# Side-chain changes in a minibinder against a Streptomyces regulator domain

The site poses a problem of mixed chemistry: its helices present aliphatic and aromatic side chains interspersed with acidic ones. A binder must cover the nonpolar surface while accommodating charged groups that are costly to remove from water. The target is an HTH-type transcriptional regulator MT1864/Rv1816-like C-terminal domain-containing protein from Streptomyces, possibly a single domain of it.

Target sequence: MPGYQAPDDITTIATDIMATLLDACAAVPAGGAETALDAHLAHHRGWGGSRPVPALRRALTFWTRLHGVLSLELSGQFTGMDFDPAQLFAAELDNLLASR

Starting binder, 87 residues: KRRRRRDDDDEERRRFNAAAWRRLRRNDGGDRRDLRRLVRLLSRVIRRLLGGDVDDEEEAEEAKEELYEIMREIHIIMRIIQQRANQ

Co-folded model of the target and the binder:
């Protein structure tokens, strides 16, 4: 990202969103098998506080997939592809909810 | 029970413009207050979806649509704030 710099206000809001996702994910048991990402996060968890590693992974995947769809939509990357970005968002959300 | 099908798809641009116009009217840091309120709404919707609190398919679809709208509005406002900071 050449030249890009997020203001402190955006960083604060993003932190609040991640905290929200972390709390929600920590309140629901994760049943998935441990992955290489989980092993990595076990050693890089300061941003997640005392929350369990599966909650960190779920919060990250929840945010990245949903934010990714929105970011691509709002930057016009789907222009001309003749589909509804809300449908893609819903499909990614369904996948996230099913993989609990 | 009526869905906003075409309005949701074709009005994304208008929703972006509407959020920008609301920002202009506040002109006192209100965009930060709007974002905090939206994050609170986001928290409520996410907890409903992850907690399995929506049993019927129509409510589940409505909650997913609400999540899309909330996150999209948050993203639009964050882009406006970013554009202002880059001036």
């Amino acid at each position: 990202m050449p030249g890009y710099q997020a203001p402190d206000d955006i960083t604060t809001i993003a932190t609040d969103i991640m905290a929200t996702l972390l709390d929600a994910c920590a309140a629901v048991p994760a049943g998935g098998a441990e992955t290489a990402l989980d092993a990595h996060l076990a050693h890089h968890r300061g941003w997640g506080g005392s929350r369990p590693v599966p909650a960190l992974r779920r919060a990250l995947t929840f945010w990245t997939r949903l934010h990714g769809v929105l970011s691509l939509e709002l930057s016009g990357q789907f222009t001309g592809m003749d589909f509804d970005p809300a449908q893609l968002f819903a499909a990614e959300l369904d996948n996230l909810l099913a993989s609990r | 029970k009526r869905r906003r099908r075409r309005d949701d798809d074709d009005e994304e641009r208008r929703r972006f413009n509407a959020a920008a116009w609301r920002r202009l009217r506040r002109n006192d840091g209100g965009d930060r207050r709007d974002l905090r309120r939206l994050v609170r709404l986001l928290s409520r919707v996410i907890r409903r979806l992850l907690g399995g609190d929506v049993d019927d398919e129509e409510e589940a679809e409505e909650a997913k649509e609400e999540l899309y709208e909330i996150m999209r509005e948050i993203h639009i406002i964050m882009r406006i704030i970013q554009q202002r900071a880059n001036q």

All structures here are models, and every effect on binding is a prediction drawn from them, not a measurement. Each round alters the reference, the best design so far, and is compared with it. Changes always refer to binder residues.

## Round 1: E12R and L49W

E12, in binder helix 1, has no steady target contact. L49, in helix 2, touches target L97 and makes a backbone hydrogen bond to target R100. The pair is computed to be neutral, and the starting design remains the reference. R12 stays unengaged, while W49 reaches target F62, L93 and L97. Loss of the hydrogen bond and of some helix 3 packing may offset the indole's wider coverage.

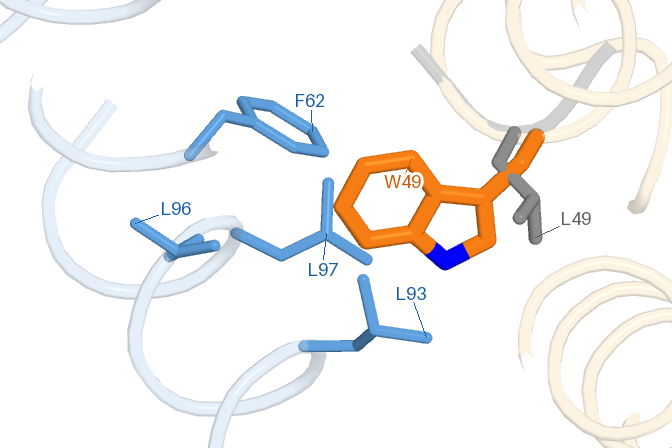
L49W beside target F62, L93, L96 and L97, with the old side chain gray, the new one orange and target residues blue. These views use one predicted model apiece and draw its polar contacts as dashes; the text goes by what most predictions agree on, which may be fewer bonds.

## Round 2: D9N

Binder D9, in helix 1, lacks a lasting target partner. Replacing its acid with an amide makes no appreciable computed difference and is not kept. N9 also finds no partner, which probably explains the indifference.

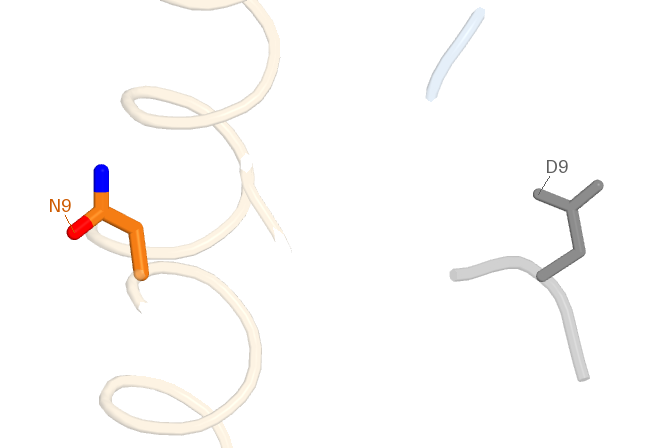
D9N, with the old binder laid onto the new pose and no target residue close enough to draw.

## Round 3: Y68L and R72T

Both positions lie in helix 3. Y68 rests against target L70, A86 and F89 and hydrogen-bonds to target E73. R72 lies along target L70 and L74 and forms a salt bridge with the same glutamate. Together the changes are computed to be strongly unfavorable and are dropped.

L68 retains only target F89, and T72 merely grazes the leucines. Binder D10 also comes near the like-charged target D84. Leaving E73 without either partner while thinning the surrounding packing is a likely cause, though the cost cannot be divided between the changes.

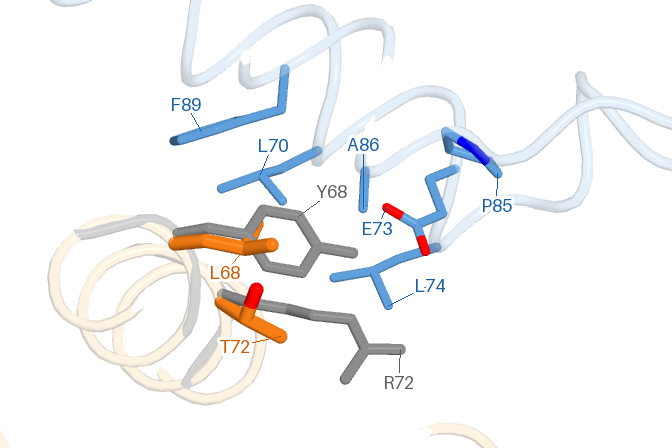
Y68L and R72T with target L70, E73, L74, P85, A86 and F89.

## Round 4: I81Y

I81, late in helix 3, touches target I10. Tyrosine is computed to be neutral, so the reference stands. Y81 meets the same isoleucine while binder Q82 loses it, suggesting that the ring adds little net coverage.

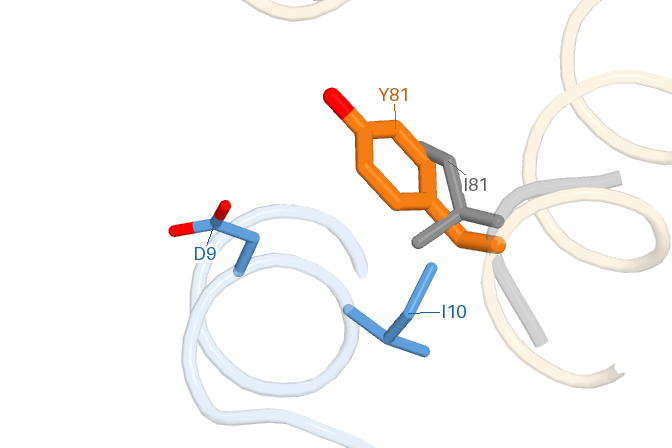
I81Y near target D9 and I10.

## Round 5: K64M

K64, in helix 3, lies against target L93 and pairs with target D94. The computed effect of methionine is unfavorable, and lysine stays. M64 contacts target A90, L93 and D94 but cannot form the salt bridge. Broader packing apparently fails to compensate for placing an uncharged chain against the carboxylate.

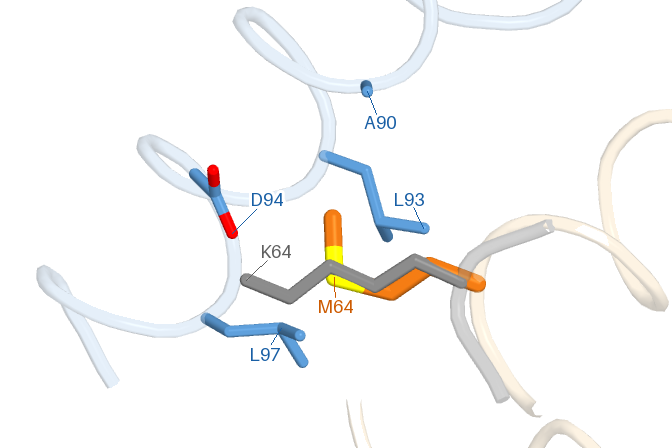
K64M among target A90, L93, D94 and L97.

## Round 6: R32L

R32, in helix 2, touches target D9 and forms a salt bridge with it. The change is computed to be neither favorable nor unfavorable and is set aside. L32 contacts target D9 and I13, and binder R79 gains a hydrogen bond to the backbone of target S71. Either this salt bridge contributes little or the new contacts make up for it.

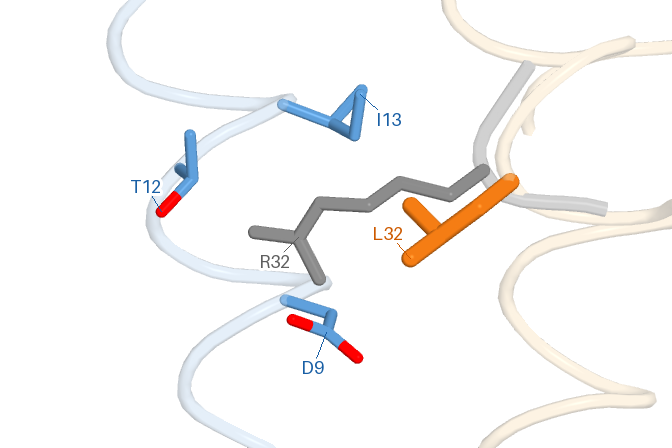
R32L with target D9, T12 and I13.

## Round 7: E12D and V39K

E12 has no regular target partner, and V39, in helix 2, only brushes target I13, D16, I17 and T20. The computed result is essentially unchanged, and neither change is retained. D12 remains unengaged. K39 forms a salt bridge with target D16, while binder R32 loses its packing against target D9. The new ion pair may barely repay the cost of desolvating its charges.

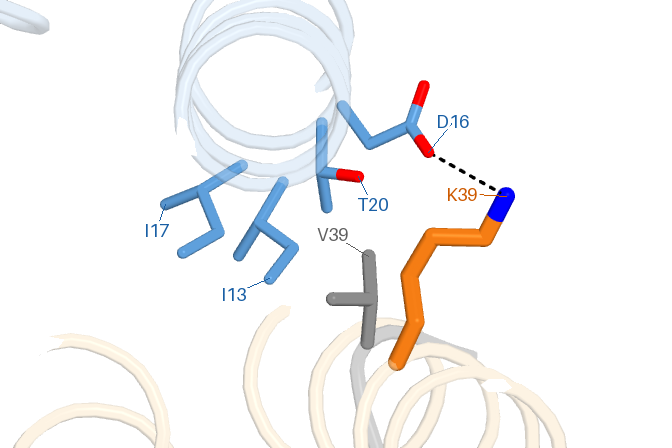
V39K facing target I13, D16, I17 and T20.

## Round 8: R72I

R72, which spans target L70 and L74 and pairs with target E73, now changes alone. Isoleucine is computed to be unfavorable and is discarded. I72 reaches only target L70, and binder H75 and I76 lose packing against target L70 and L74, respectively. A new salt bridge between binder R13 and target D84 does not rescue the design. Position 72 appears to need charge, reach or both.

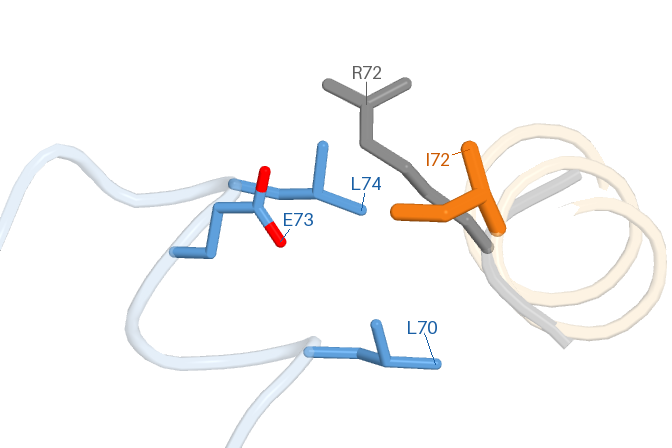
R72I beside target L70, E73 and L74.

## Round 9: D56S

D56 sits in a binder loop without steady target contact. Serine proves neutral in the computation and is not adopted. S56 is likewise unengaged, and a salt bridge appearing between binder R47 and target D23 brings no evident benefit.

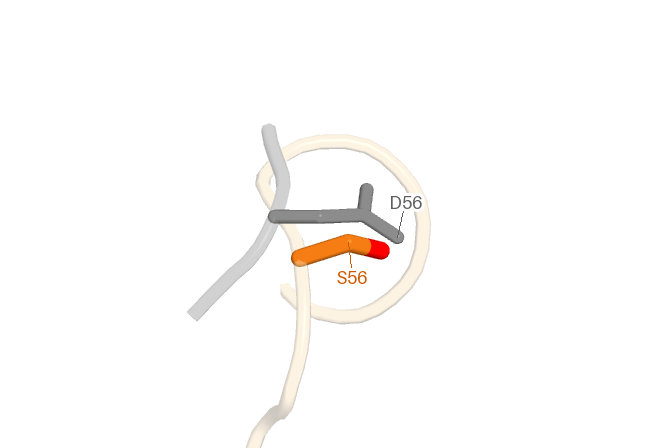
D56S, with no target residue near enough to draw.

## Round 10: L50I

L50, in helix 2, contacts target A24, C25 and F62, and makes a backbone hydrogen bond to target R100. This change is computed to be favorable, and the design becomes the reference.

I50 keeps the same nonpolar partners without the hydrogen bond. Along the helix, binder S43 now hydrogen-bonds to target T20, and binder I46 also meets that threonine. The β-branched isomer may seat helix 2 slightly differently, since its own contacts do not explain the gain.

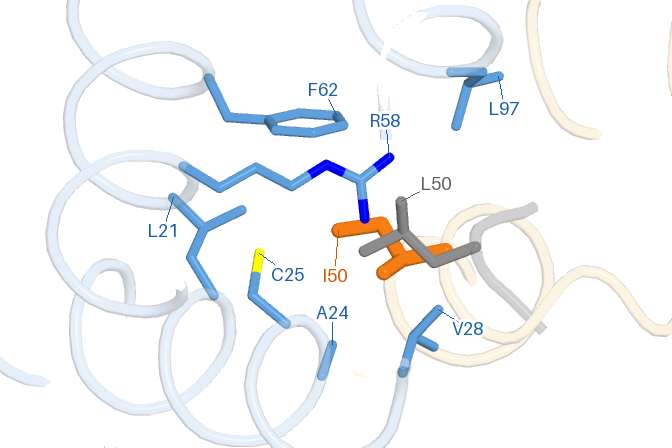
L50I with target L21, A24, C25, V28, R58, F62 and L97.

## Round 11: K64R and R72L

K64 touches target L93 and pairs with target D94, while R72 lies across target L70, E73 and L74 and pairs with E73. The combination is computed to be unfavorable, leaving the L50I design as the reference.

R64 preserves its salt bridge. L72 reaches both leucines but gives up the glutamate, and binder S43 loses packing against target T20. The missing charge at 72 is the likelier cause, in line with the earlier variants there, although K64R is not tested alone.

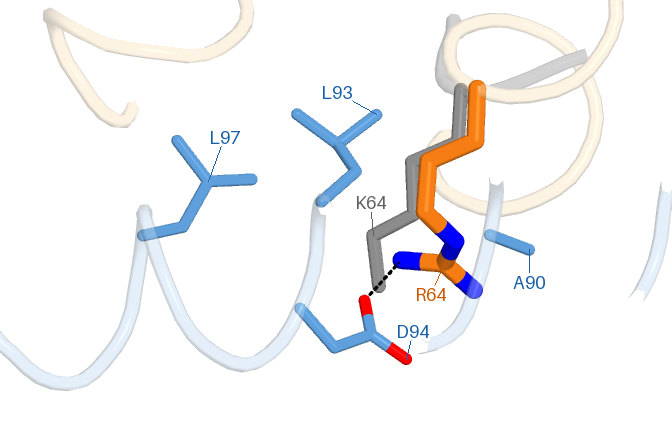
K64R with target A90, L93, D94 and L97.

## Round 12: L42F and G51V

In helix 2, L42 contacts target I17, and G51 makes glancing contact with target V28. The computed outcome is favorable, and both changes enter the reference.

F42 extends across target I17, T20 and L21, while binder S43 and I46 lose packing against T20. V51 still only skims target V28. The ring plausibly fills this largely nonpolar patch better, but replacing a flexible glycine may also help, and the effects are not separated.

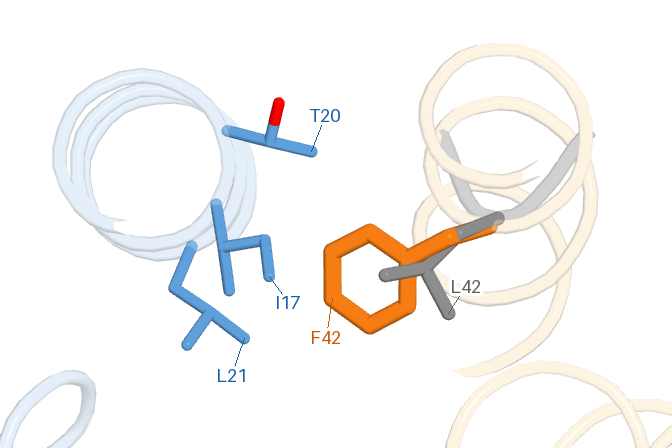
L42F against target I17, T20 and L21.

## Round 13: R5Q

R5, in the binder's N-terminal loop, has no persistent target contact. Glutamine is computed to be neutral and is not carried forward. Q5 is equally unengaged, and binder I81 loses contact with target P7 at no apparent cost.

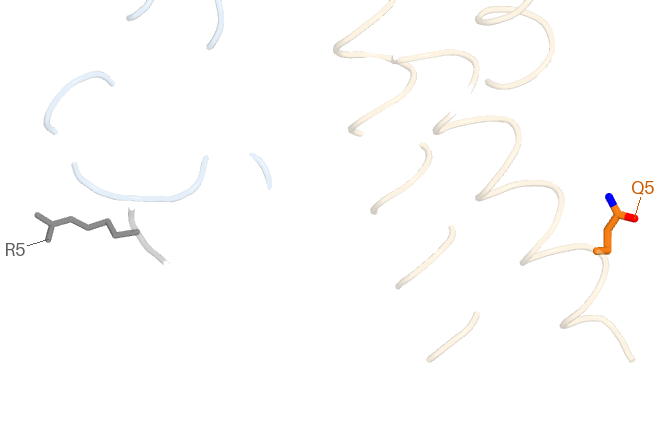
R5Q, with the old binder superposed on the new pose and no target residue in drawing range.

## Round 14: R2N and R15K

R2, in the same loop, grazes target D82, whereas R15, in helix 1, has no steady partner. With no clear computed shift, the reference holds. Neither new residue engages the target, and binder M71 replaces binder H75 in packing against target H67, apparently an even trade.

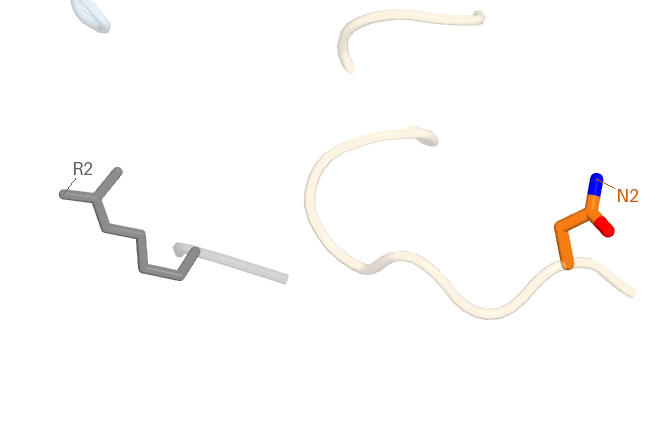
R2N, with the old binder overlaid on the new pose and no target residue close enough to show.

## Round 15: K1Y and R2H

At the binder's N terminus, K1 lacks a stable target contact and R2 lightly touches target D82. These changes are computed to be neutral and are left behind. Neither ring settles on the target, consistent with a tail that contributes little.

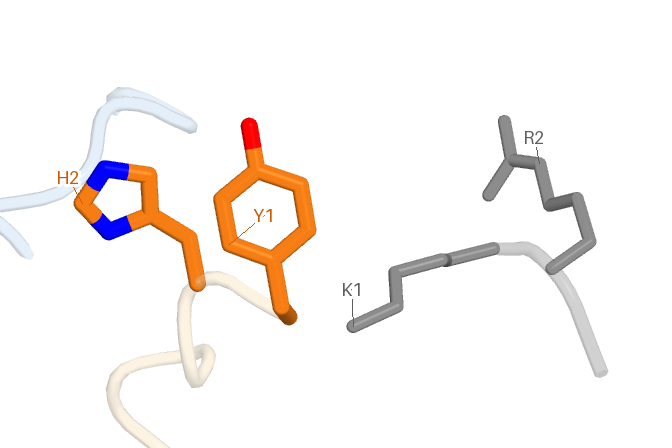
K1Y and R2H, with the old binder laid onto the new pose and no target residue near enough to appear.

## Round 16: A60R and H75I

A60, in helix 3, has no steady target contact. H75, further along, touches target H67, L70 and L74 and hydrogen-bonds to H67. The pair is computed to be favorable and yields a new reference.

R60 joins binder K64 in pairing with target D94. I75 keeps the histidine's packing partners without the hydrogen bond, and binder M71 gains contact with target W63. Added charge complementarity and a better nonpolar match to the leucines are both plausible, and neither change can be credited alone.

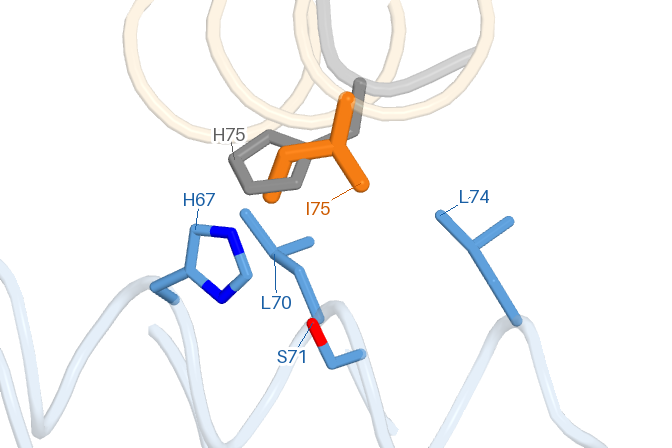
H75I among target H67, L70, S71 and L74.

## Round 17: E66M and I81L

Neither E66 nor I81, both in helix 3, has a steady target contact in this reference. The computed effect is negligible, and both changes are dropped. M66 stays unengaged. L81 reaches target I10 as binder M78 loses it, so one contact seems simply to replace another.

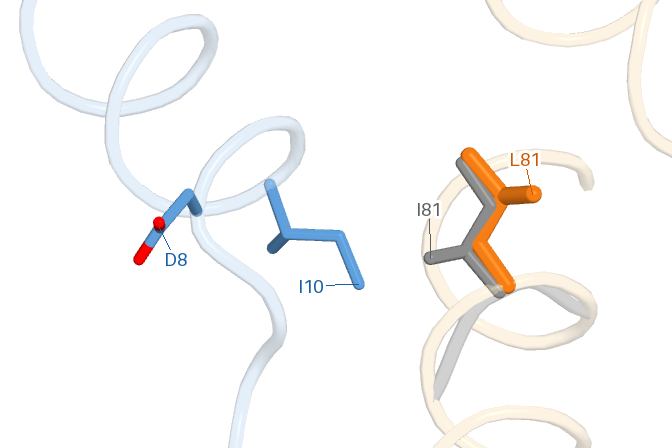
I81L near target D8 and I10.

## Round 18: R32A and L67M

R32 now only brushes target A6, and L67, in helix 3, rests on target F89 and L93. The pair is computed to be neutral, so the reference is retained. A32 touches target D9, and M67 keeps the leucine's partners, suggesting that either nonpolar chain fits. Binder I46 and M78 lose contact with target L21 and I10, respectively, without an evident penalty.

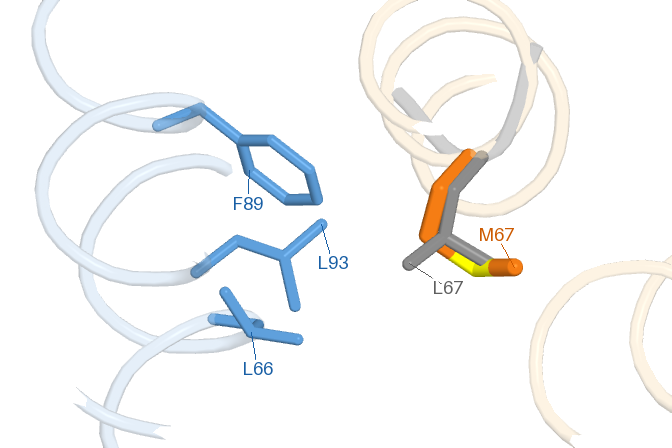
L67M with target L66, F89 and L93.

## The final design and what the target favors

The best design is the round 16 reference, carrying L42F, L50I, G51V, A60R and H75I. Together these changes are computed to be strongly favorable relative to the start, and the interface is predicted with confidence.

Final binder: KRRRRRDDDDEERRRFNAAAWRRLRRNDGGDRRDLRRLVRLFSRVIRRLIVGDVDDEEEREEAKEELYEIMREIIIIMRIIQQRANQ

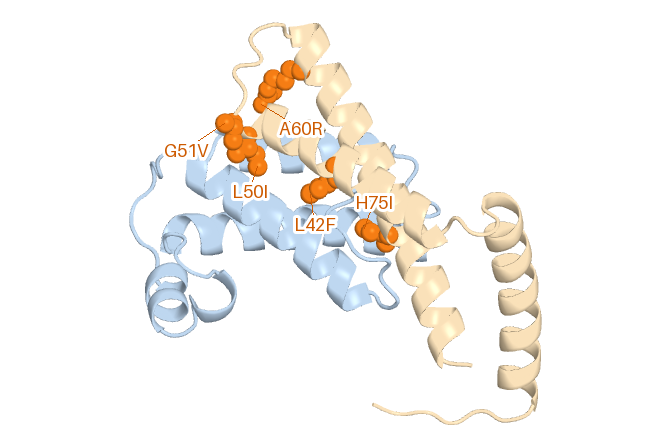
The whole final complex, with the target pale blue, the binder pale orange and side chains that differ from the start as orange spheres.

Binder helices 2 and 3 carry the modeled interface. On helix 2, the predictions favor nonpolar side chains: F42 over target I17, T20 and L21, I46 against target L21 and F62, and I50 against target A24, C25 and F62. Binder L35, V39, L49 and V51 extend this surface, and S43 supplies a hydrogen bond to target T20.

On helix 3, they favor a nonpolar strip of L67, M71, I75 and I76, covering target W63, L66, L70, L74, F89 and L93, with polar partners for the neighboring acids. Binder R60 and K64 serve target D94, while Y68 and R72 combine packing with bonds to target E73. Support for F42, V51, R60, Y68 and I75 comes only from paired changes.

The predictions argue against uncharged replacements at binder positions 64 and 72, and especially against shortening 68 and 72 together. The changes tried in the N-terminal tail, in helix 1 and at positions 32 and 81 bring no predicted gain, nor do new salt bridges to target D16 or D23.